# Reading the interface between a minibinder and a Hymenobacter DUF4197 protein

The surface this binder covers is largely helical, with loops between the helices, and it mixes nonpolar patches with acidic and hydroxyl-bearing side chains. It belongs to a DUF4197 domain-containing protein from Hymenobacter, and the sequence used may be one domain of that protein. The binder has 71 residues and meets it with two helices.

Target sequence: MTRFRILVAVAALSLAGAHATQAQTTKKTTTTKKTTTAKKPAVKPKTTTTTKTTVKAPAPVVPTLPPLTADDANSALHEALTTSVTKAVAEASAADGFNANADIRLTTPPEAELVATTLRTLRLGALVDNFEVALNHAAEAAAGQAKPIFVNAIQGLTFSDALGLLTTREPDAATTYLHEKTEPQLRAAFTPIMQTALEQAGATRLYAEMVARYNRIPLVTKLDPSLTPYATQQTINGLFSLIASEEGRIRMNPAARTSELLSRTFGRGK

Starting binder: DIDLDDEDEDERIYNRLKDKLARLIKKYLSGDGGKEIADEIKKMYKAYINFYYSYRFRRLFRRNFRRFRRR

Every structure and every change in binding described here comes from computation, and none from measurement. Each variant carries one mutation and is compared with the baseline, the best design up to that point, beginning with the starting binder.

## The patch around target P110 and E113

Problem: Binder Y48, on helix 2, lies against target P110 and E113 and hydrogen-bonds to the glutamate. What does Y to R at position 48 do?

Solution: Predicted binding is essentially unchanged, so the baseline stays. The arginine forms a salt bridge with E113 but gives up P110, and the binder moves a little. The charge pair may simply offset the lost ring contact.

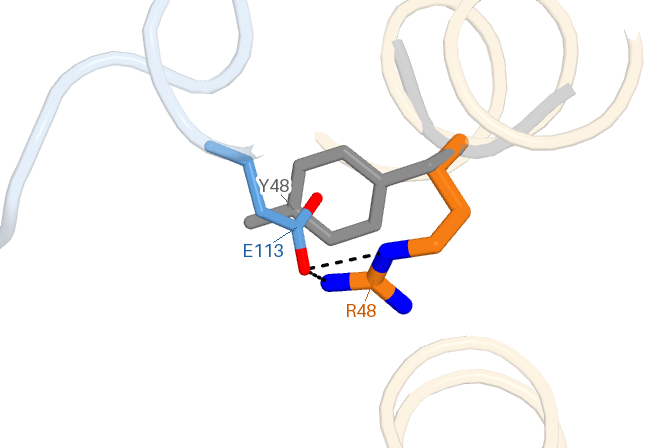
Y to R at position 48 beside target E113, with the old side chain gray, the new one orange and the target blue. Only one of the repeated predictions is pictured each time, with dashes for its possible hydrogen bonds; the text follows the consensus of the predictions, so the two can differ.

Problem: Next door, binder I49 touches target P110 and E111. How does I to V at position 49 fare?

Solution: The variant is a far better predicted binder and becomes the baseline. Valine keeps only the P110 contact, but as the binder resettles, its I41 reaches target V220, its Y53 reaches target Y230, and its L60 backbone hydrogen-bonds to target S241. Removing one carbon probably lets helix 2 sit better along its length.

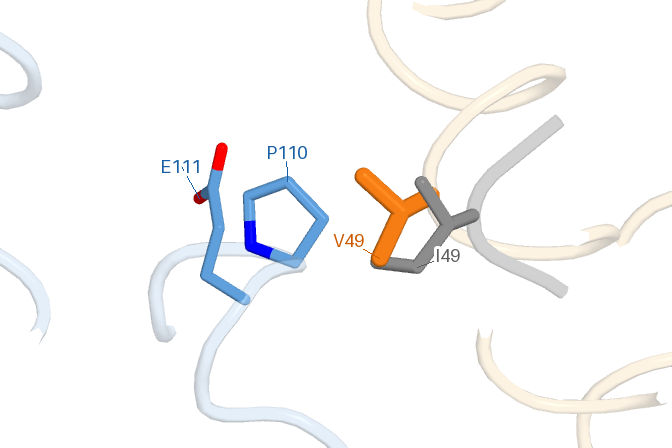
I to V at position 49, with target P110 and E111.

Problem: On helix 1, binder K18 makes a salt bridge with target E113. What follows from K to R at position 18?

Solution: Predicted binding is much weaker, and lysine stays. Arginine keeps the salt bridge and adds contact with target L114 and a hydrogen bond to T117, but the binder docks differently. These local gains do not explain the loss, which may come from the altered placement.

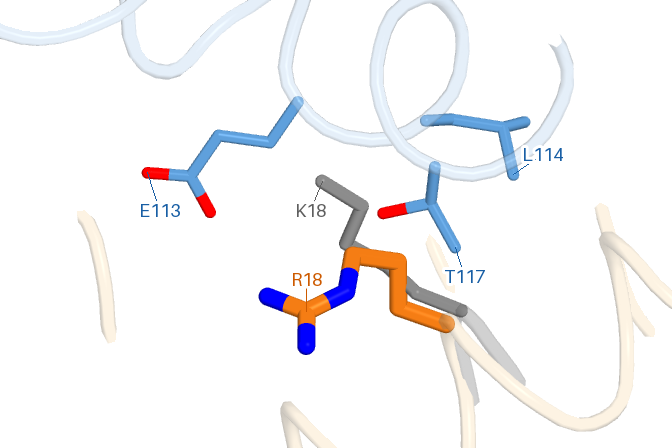
K to R at position 18, with target E113, L114 and T117.

Problem: Binder Y48 still rests on target P110 and hydrogen-bonds to E113. What about Y to W at position 48?

Solution: The predicted effect is strongly negative, and the mutation is dropped. The variant cannot be placed reliably on the target, so its contacts are unknown. The broad double ring may fit poorly in a space that accepts tyrosine or flexible arginine.

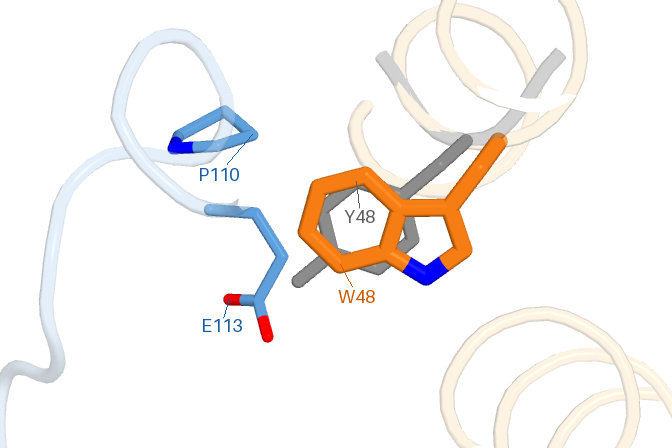
Y to W at position 48, overlaid on the baseline complex near target P110 and E113.

Problem: Binder Y45, on helix 2, touches target E111 and L114 and hydrogen-bonds to the E111 backbone. What comes of Y to V at position 45?

Solution: Predicted binding holds about level, and the baseline keeps tyrosine. Valine retains only L114. With a small repositioning, binder L21 gains contact with target E113 and binder L60 with target S241, while binder I41 leaves target V220. The tyrosine's hydrogen bond appears dispensable.

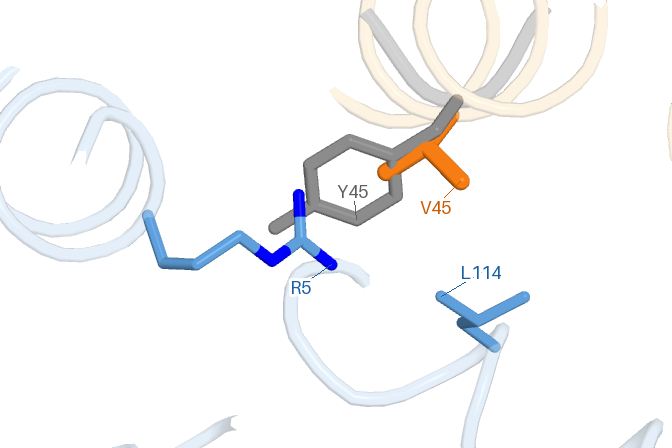
Y to V at position 45, with target R5 and L114.

Problem: With binder Y48 again against target P110 and E113, how does Y to E at position 48 turn out?

Solution: This variant is a poorer predicted binder and is set aside. The glutamate touches both residues but brings its negative charge close to E113. Binder K18 loses its salt bridge there, and binder Y28 lets go of target P218 and L219. Repulsion is the likely cause, consistent with arginine being tolerated.

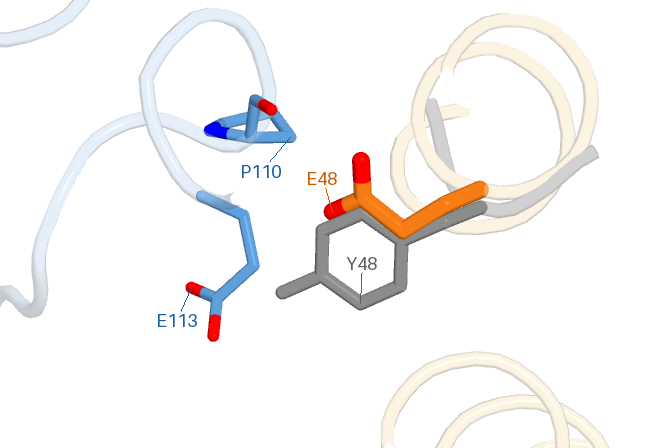
Y to E at position 48, with target P110 and E113.

Problem: Binder V49 sits against target P110. What is the result of V to K at position 49?

Solution: The modelled interface deteriorates, so valine remains. The binder takes up another orientation, with the lysine hydrogen-bonded to target T221 and away from P110. A long, charged side chain seems ill suited to a spot where valine outperforms even isoleucine.

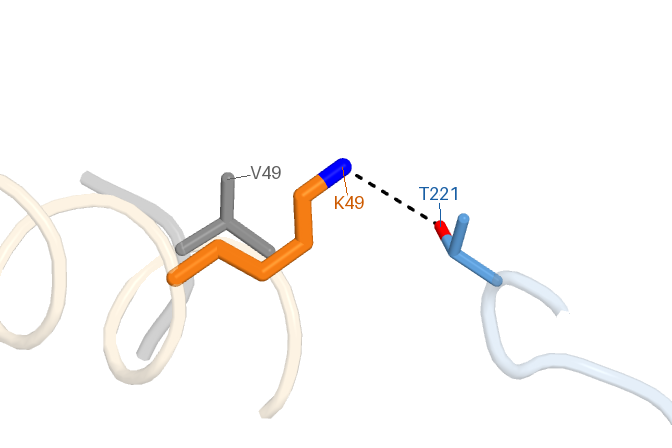
V to K at position 49, with target T221.

## The C-terminal stretch of helix 2

Problem: In the present baseline, binder F68 only grazes target D172. What happens with F to E at position 68?

Solution: Predicted binding is reduced, and the mutation is not kept. The glutamate finds no lasting partner, and distant binder residues I41 and K42 come away from target V220. The phenylalanine may help position the helix, though its faint contact hardly explains the outcome.

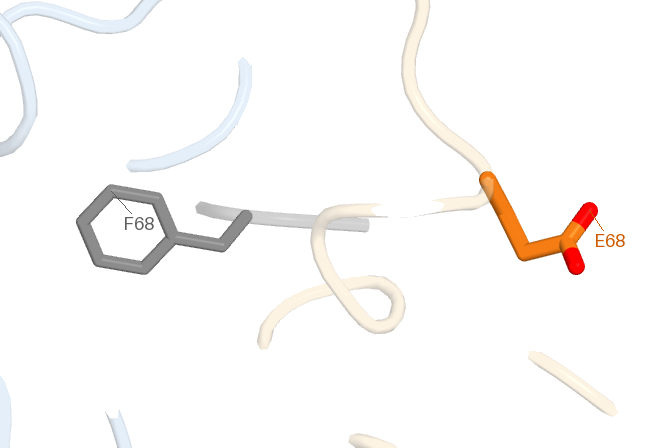
F to E at position 68, with no target residue near enough to draw.

Problem: Binder R56 hydrogen-bonds to the backbone of target I104 and R105, and also to Q234. What does R to G at position 56 bring?

Solution: The predicted effect is negative, and arginine is retained. Glycine makes none of these bonds. Binder Y52, Y53 and R59 also lose their holds on target T107, Y230 and A102, respectively. The arginine probably anchors this region, and glycine may loosen the helix too.

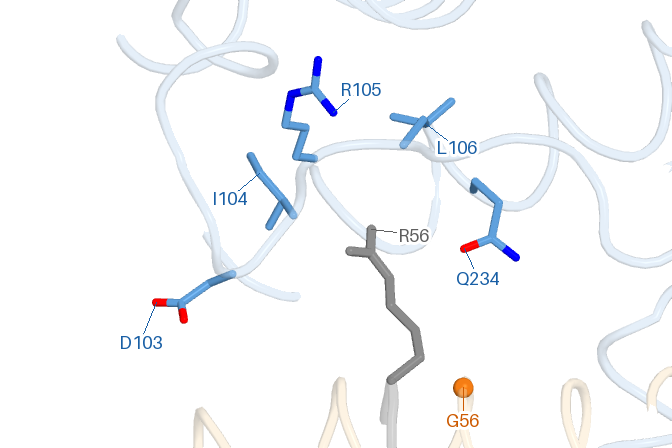
R to G at position 56, with target residues 103 to 106 and Q234.

Problem: Binder F57 has no consistent contact with the target. Does F to I at position 57 matter?

Solution: Predicted binding is weaker, leaving the baseline as it is. Isoleucine has no regular partner either, yet binder Y52, Y53 and R56 lose interactions with target T107, Y230 and I104, respectively. The effect is presumably indirect, perhaps because a side chain branched near the backbone disturbs the helix.

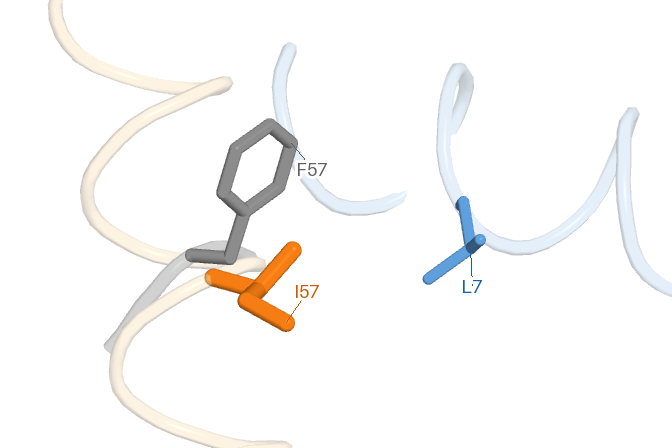
F to I at position 57, with target L7.

## Helix 1 at the target's threonines

Problem: Binder I25 lies against target T117 and T118. How does I to V at position 25 compare?

Solution: Predicted binding is improved, and this variant becomes the baseline. Valine keeps both threonines and adds target T121. As the binder adjusts, its F68 gains target R249, although its Y48 loses the hydrogen bond to target E113. The shorter side chain may let the two helical surfaces nest more snugly.

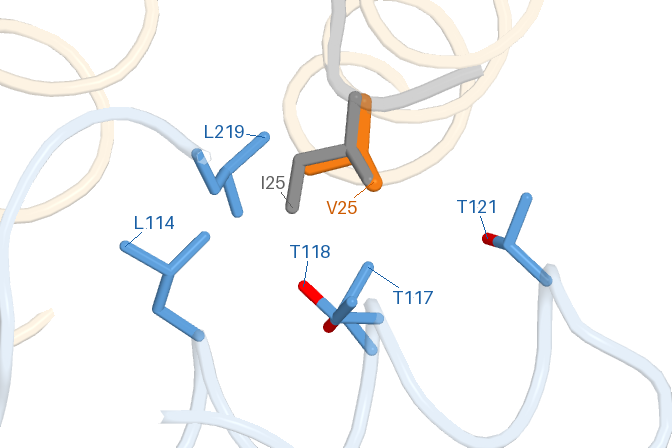
I to V at position 25, with target L114, T117, T118, T121 and L219.

## Helix 2 across the target's loops and helices

Problem: Binder R56 still bonds to target Q234 and the backbone of I104 and R105. What is the effect of R to T at position 56?

Solution: The modelled interface deteriorates sharply, and the variant is discarded. Threonine only brushes Q234. Binder L60 loses target I104, and binder I41 and K42 lose target V220. Like glycine, threonine is probably too short to reach the loop backbone, whose carbonyls suit arginine's hydrogen-bond donors.

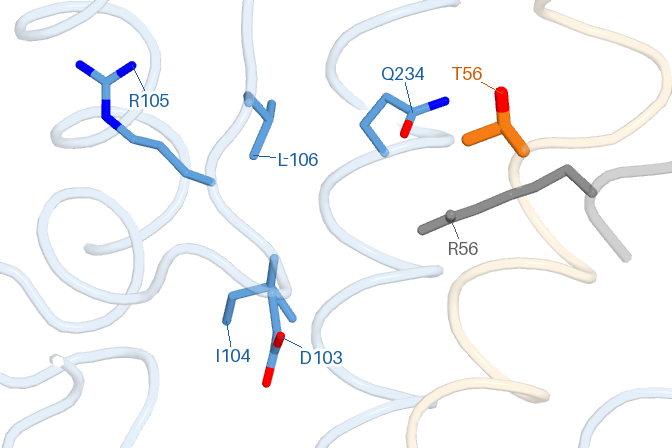
R to T at position 56, with target residues 103 to 106 and Q234.

Problem: Binder F68 now nestles among target P171, S245, G248 and R249. What does F to Y at position 68 do?

Solution: The variant is a much poorer predicted binder, so phenylalanine stays. Tyrosine holds none of those contacts, while binder Y28 loses target L219 and binder I41 and K42 lose target V220. The added hydroxyl may be hard to accommodate. Together with the glutamate result, this suggests a preference for a nonpolar side chain.

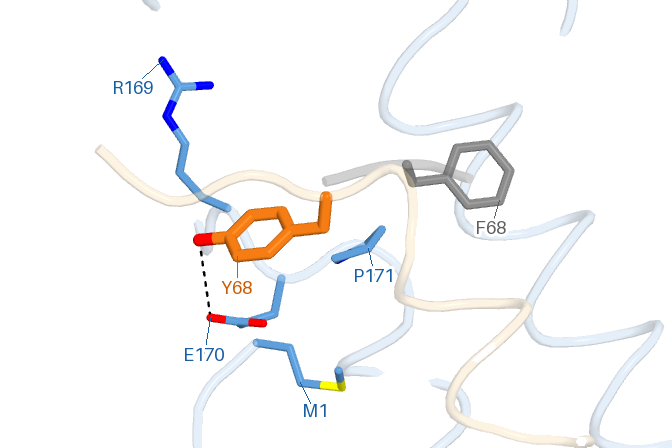
F to Y at position 68, with target M1, R169, E170 and P171.

Problem: Binder F61 touches target F240 and S241. Where does F to H at position 61 lead?

Solution: Predicted binding is about the same, and the baseline stands. Histidine gives up both contacts and just skims target D172, while binder N64 picks up target A244. The phenylalanine's contacts apparently contribute little or are easily offset.

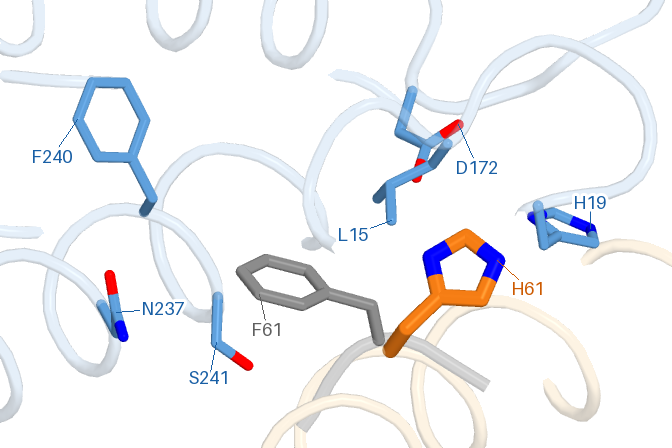
F to H at position 61, with target residues including D172, F240 and S241.

## The outer edge of helix 1

Problem: Binder S30 does not regularly touch the target. What does S to A at position 30 change?

Solution: The predicted effect is neutral, and serine is kept. The binder moves slightly, but alanine also stays clear of the target. Exchanging small residues outside the interface probably leaves little to gain or lose.

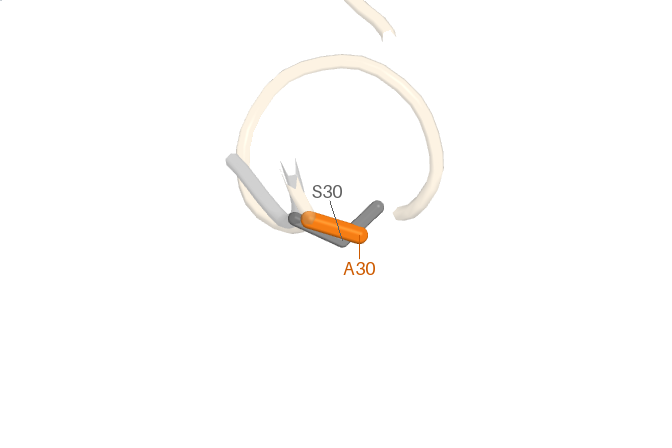
S to A at position 30, with no target residue close enough to show.

## Polar contacts along helix 2

Problem: Binder R59 hydrogen-bonds to the backbone of target A102. How does R to M at position 59 fare?

Solution: Predicted binding is practically unchanged, and the mutation is not carried forward. Methionine loses the bond and finds no stable replacement. This arginine seems to matter much less than binder R56, perhaps because its bond is exposed to competing water.

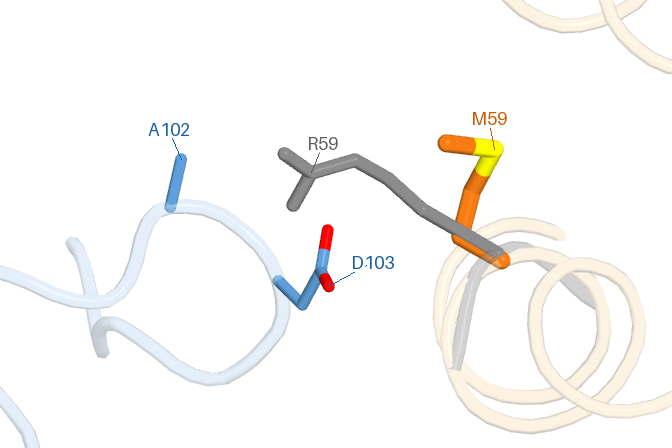
R to M at position 59, with target A102 and D103.

Problem: Binder N64 hydrogen-bonds to the backbone of target S241 and touches S245. What follows from N to A at position 64?

Solution: Predicted binding is stronger, making this the new baseline. Alanine rests on S241, and its backbone hydrogen-bonds to S245. Binder F57 gains target N237, binder F61 gains target L7, and binder R67 bonds to the S241 backbone, though binder F68 leaves target R249. A small, helix-favoring residue likely permits a closer approach.

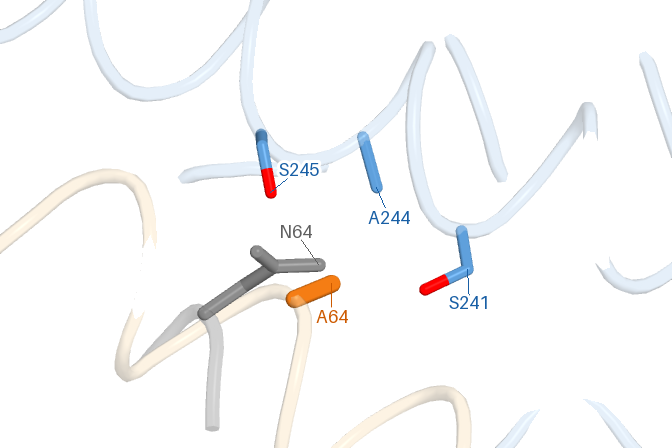
N to A at position 64, with target S241, A244 and S245.

## What this target asks of a binder

The best design combines I to V at position 49, I to V at position 25 and N to A at position 64. It is a far better predicted binder than the starting design, and its interface is modelled with confidence.

Final binder: DIDLDDEDEDERIYNRLKDKLARLVKKYLSGDGGKEIADEIKKMYKAYVNFYYSYRFRRLFRRAFRRFRRR

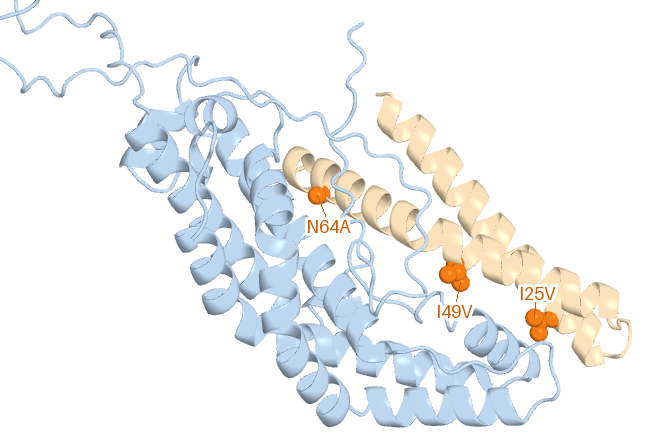
The final complex, with the target pale blue, the binder pale orange and the mutated side chains as orange spheres.

The predictions favor compact, nonpolar side chains where the binder presses against the target: valine at 49 against target P110, valine at 25 against target T117, T118 and T121, and alanine at 64 against target S241. Each of these mutations shortens a side chain and comes with new contacts elsewhere.

They also favor keeping binder R56 for its long reach to the backbone of target I104 and R105, binder K18 opposite target E113, and phenylalanine at binder positions 57 and 68. Position 48 accepts tyrosine or arginine, while positions 30, 45, 59 and 61 each tolerate the one replacement tried.

The predictions argue against glutamate or tryptophan at 48, lysine at 49, short side chains at 56, isoleucine at 57 and polar groups at 68. Even conservative swaps deserve caution, since arginine at 18 and tyrosine at 68 both greatly weaken predicted binding.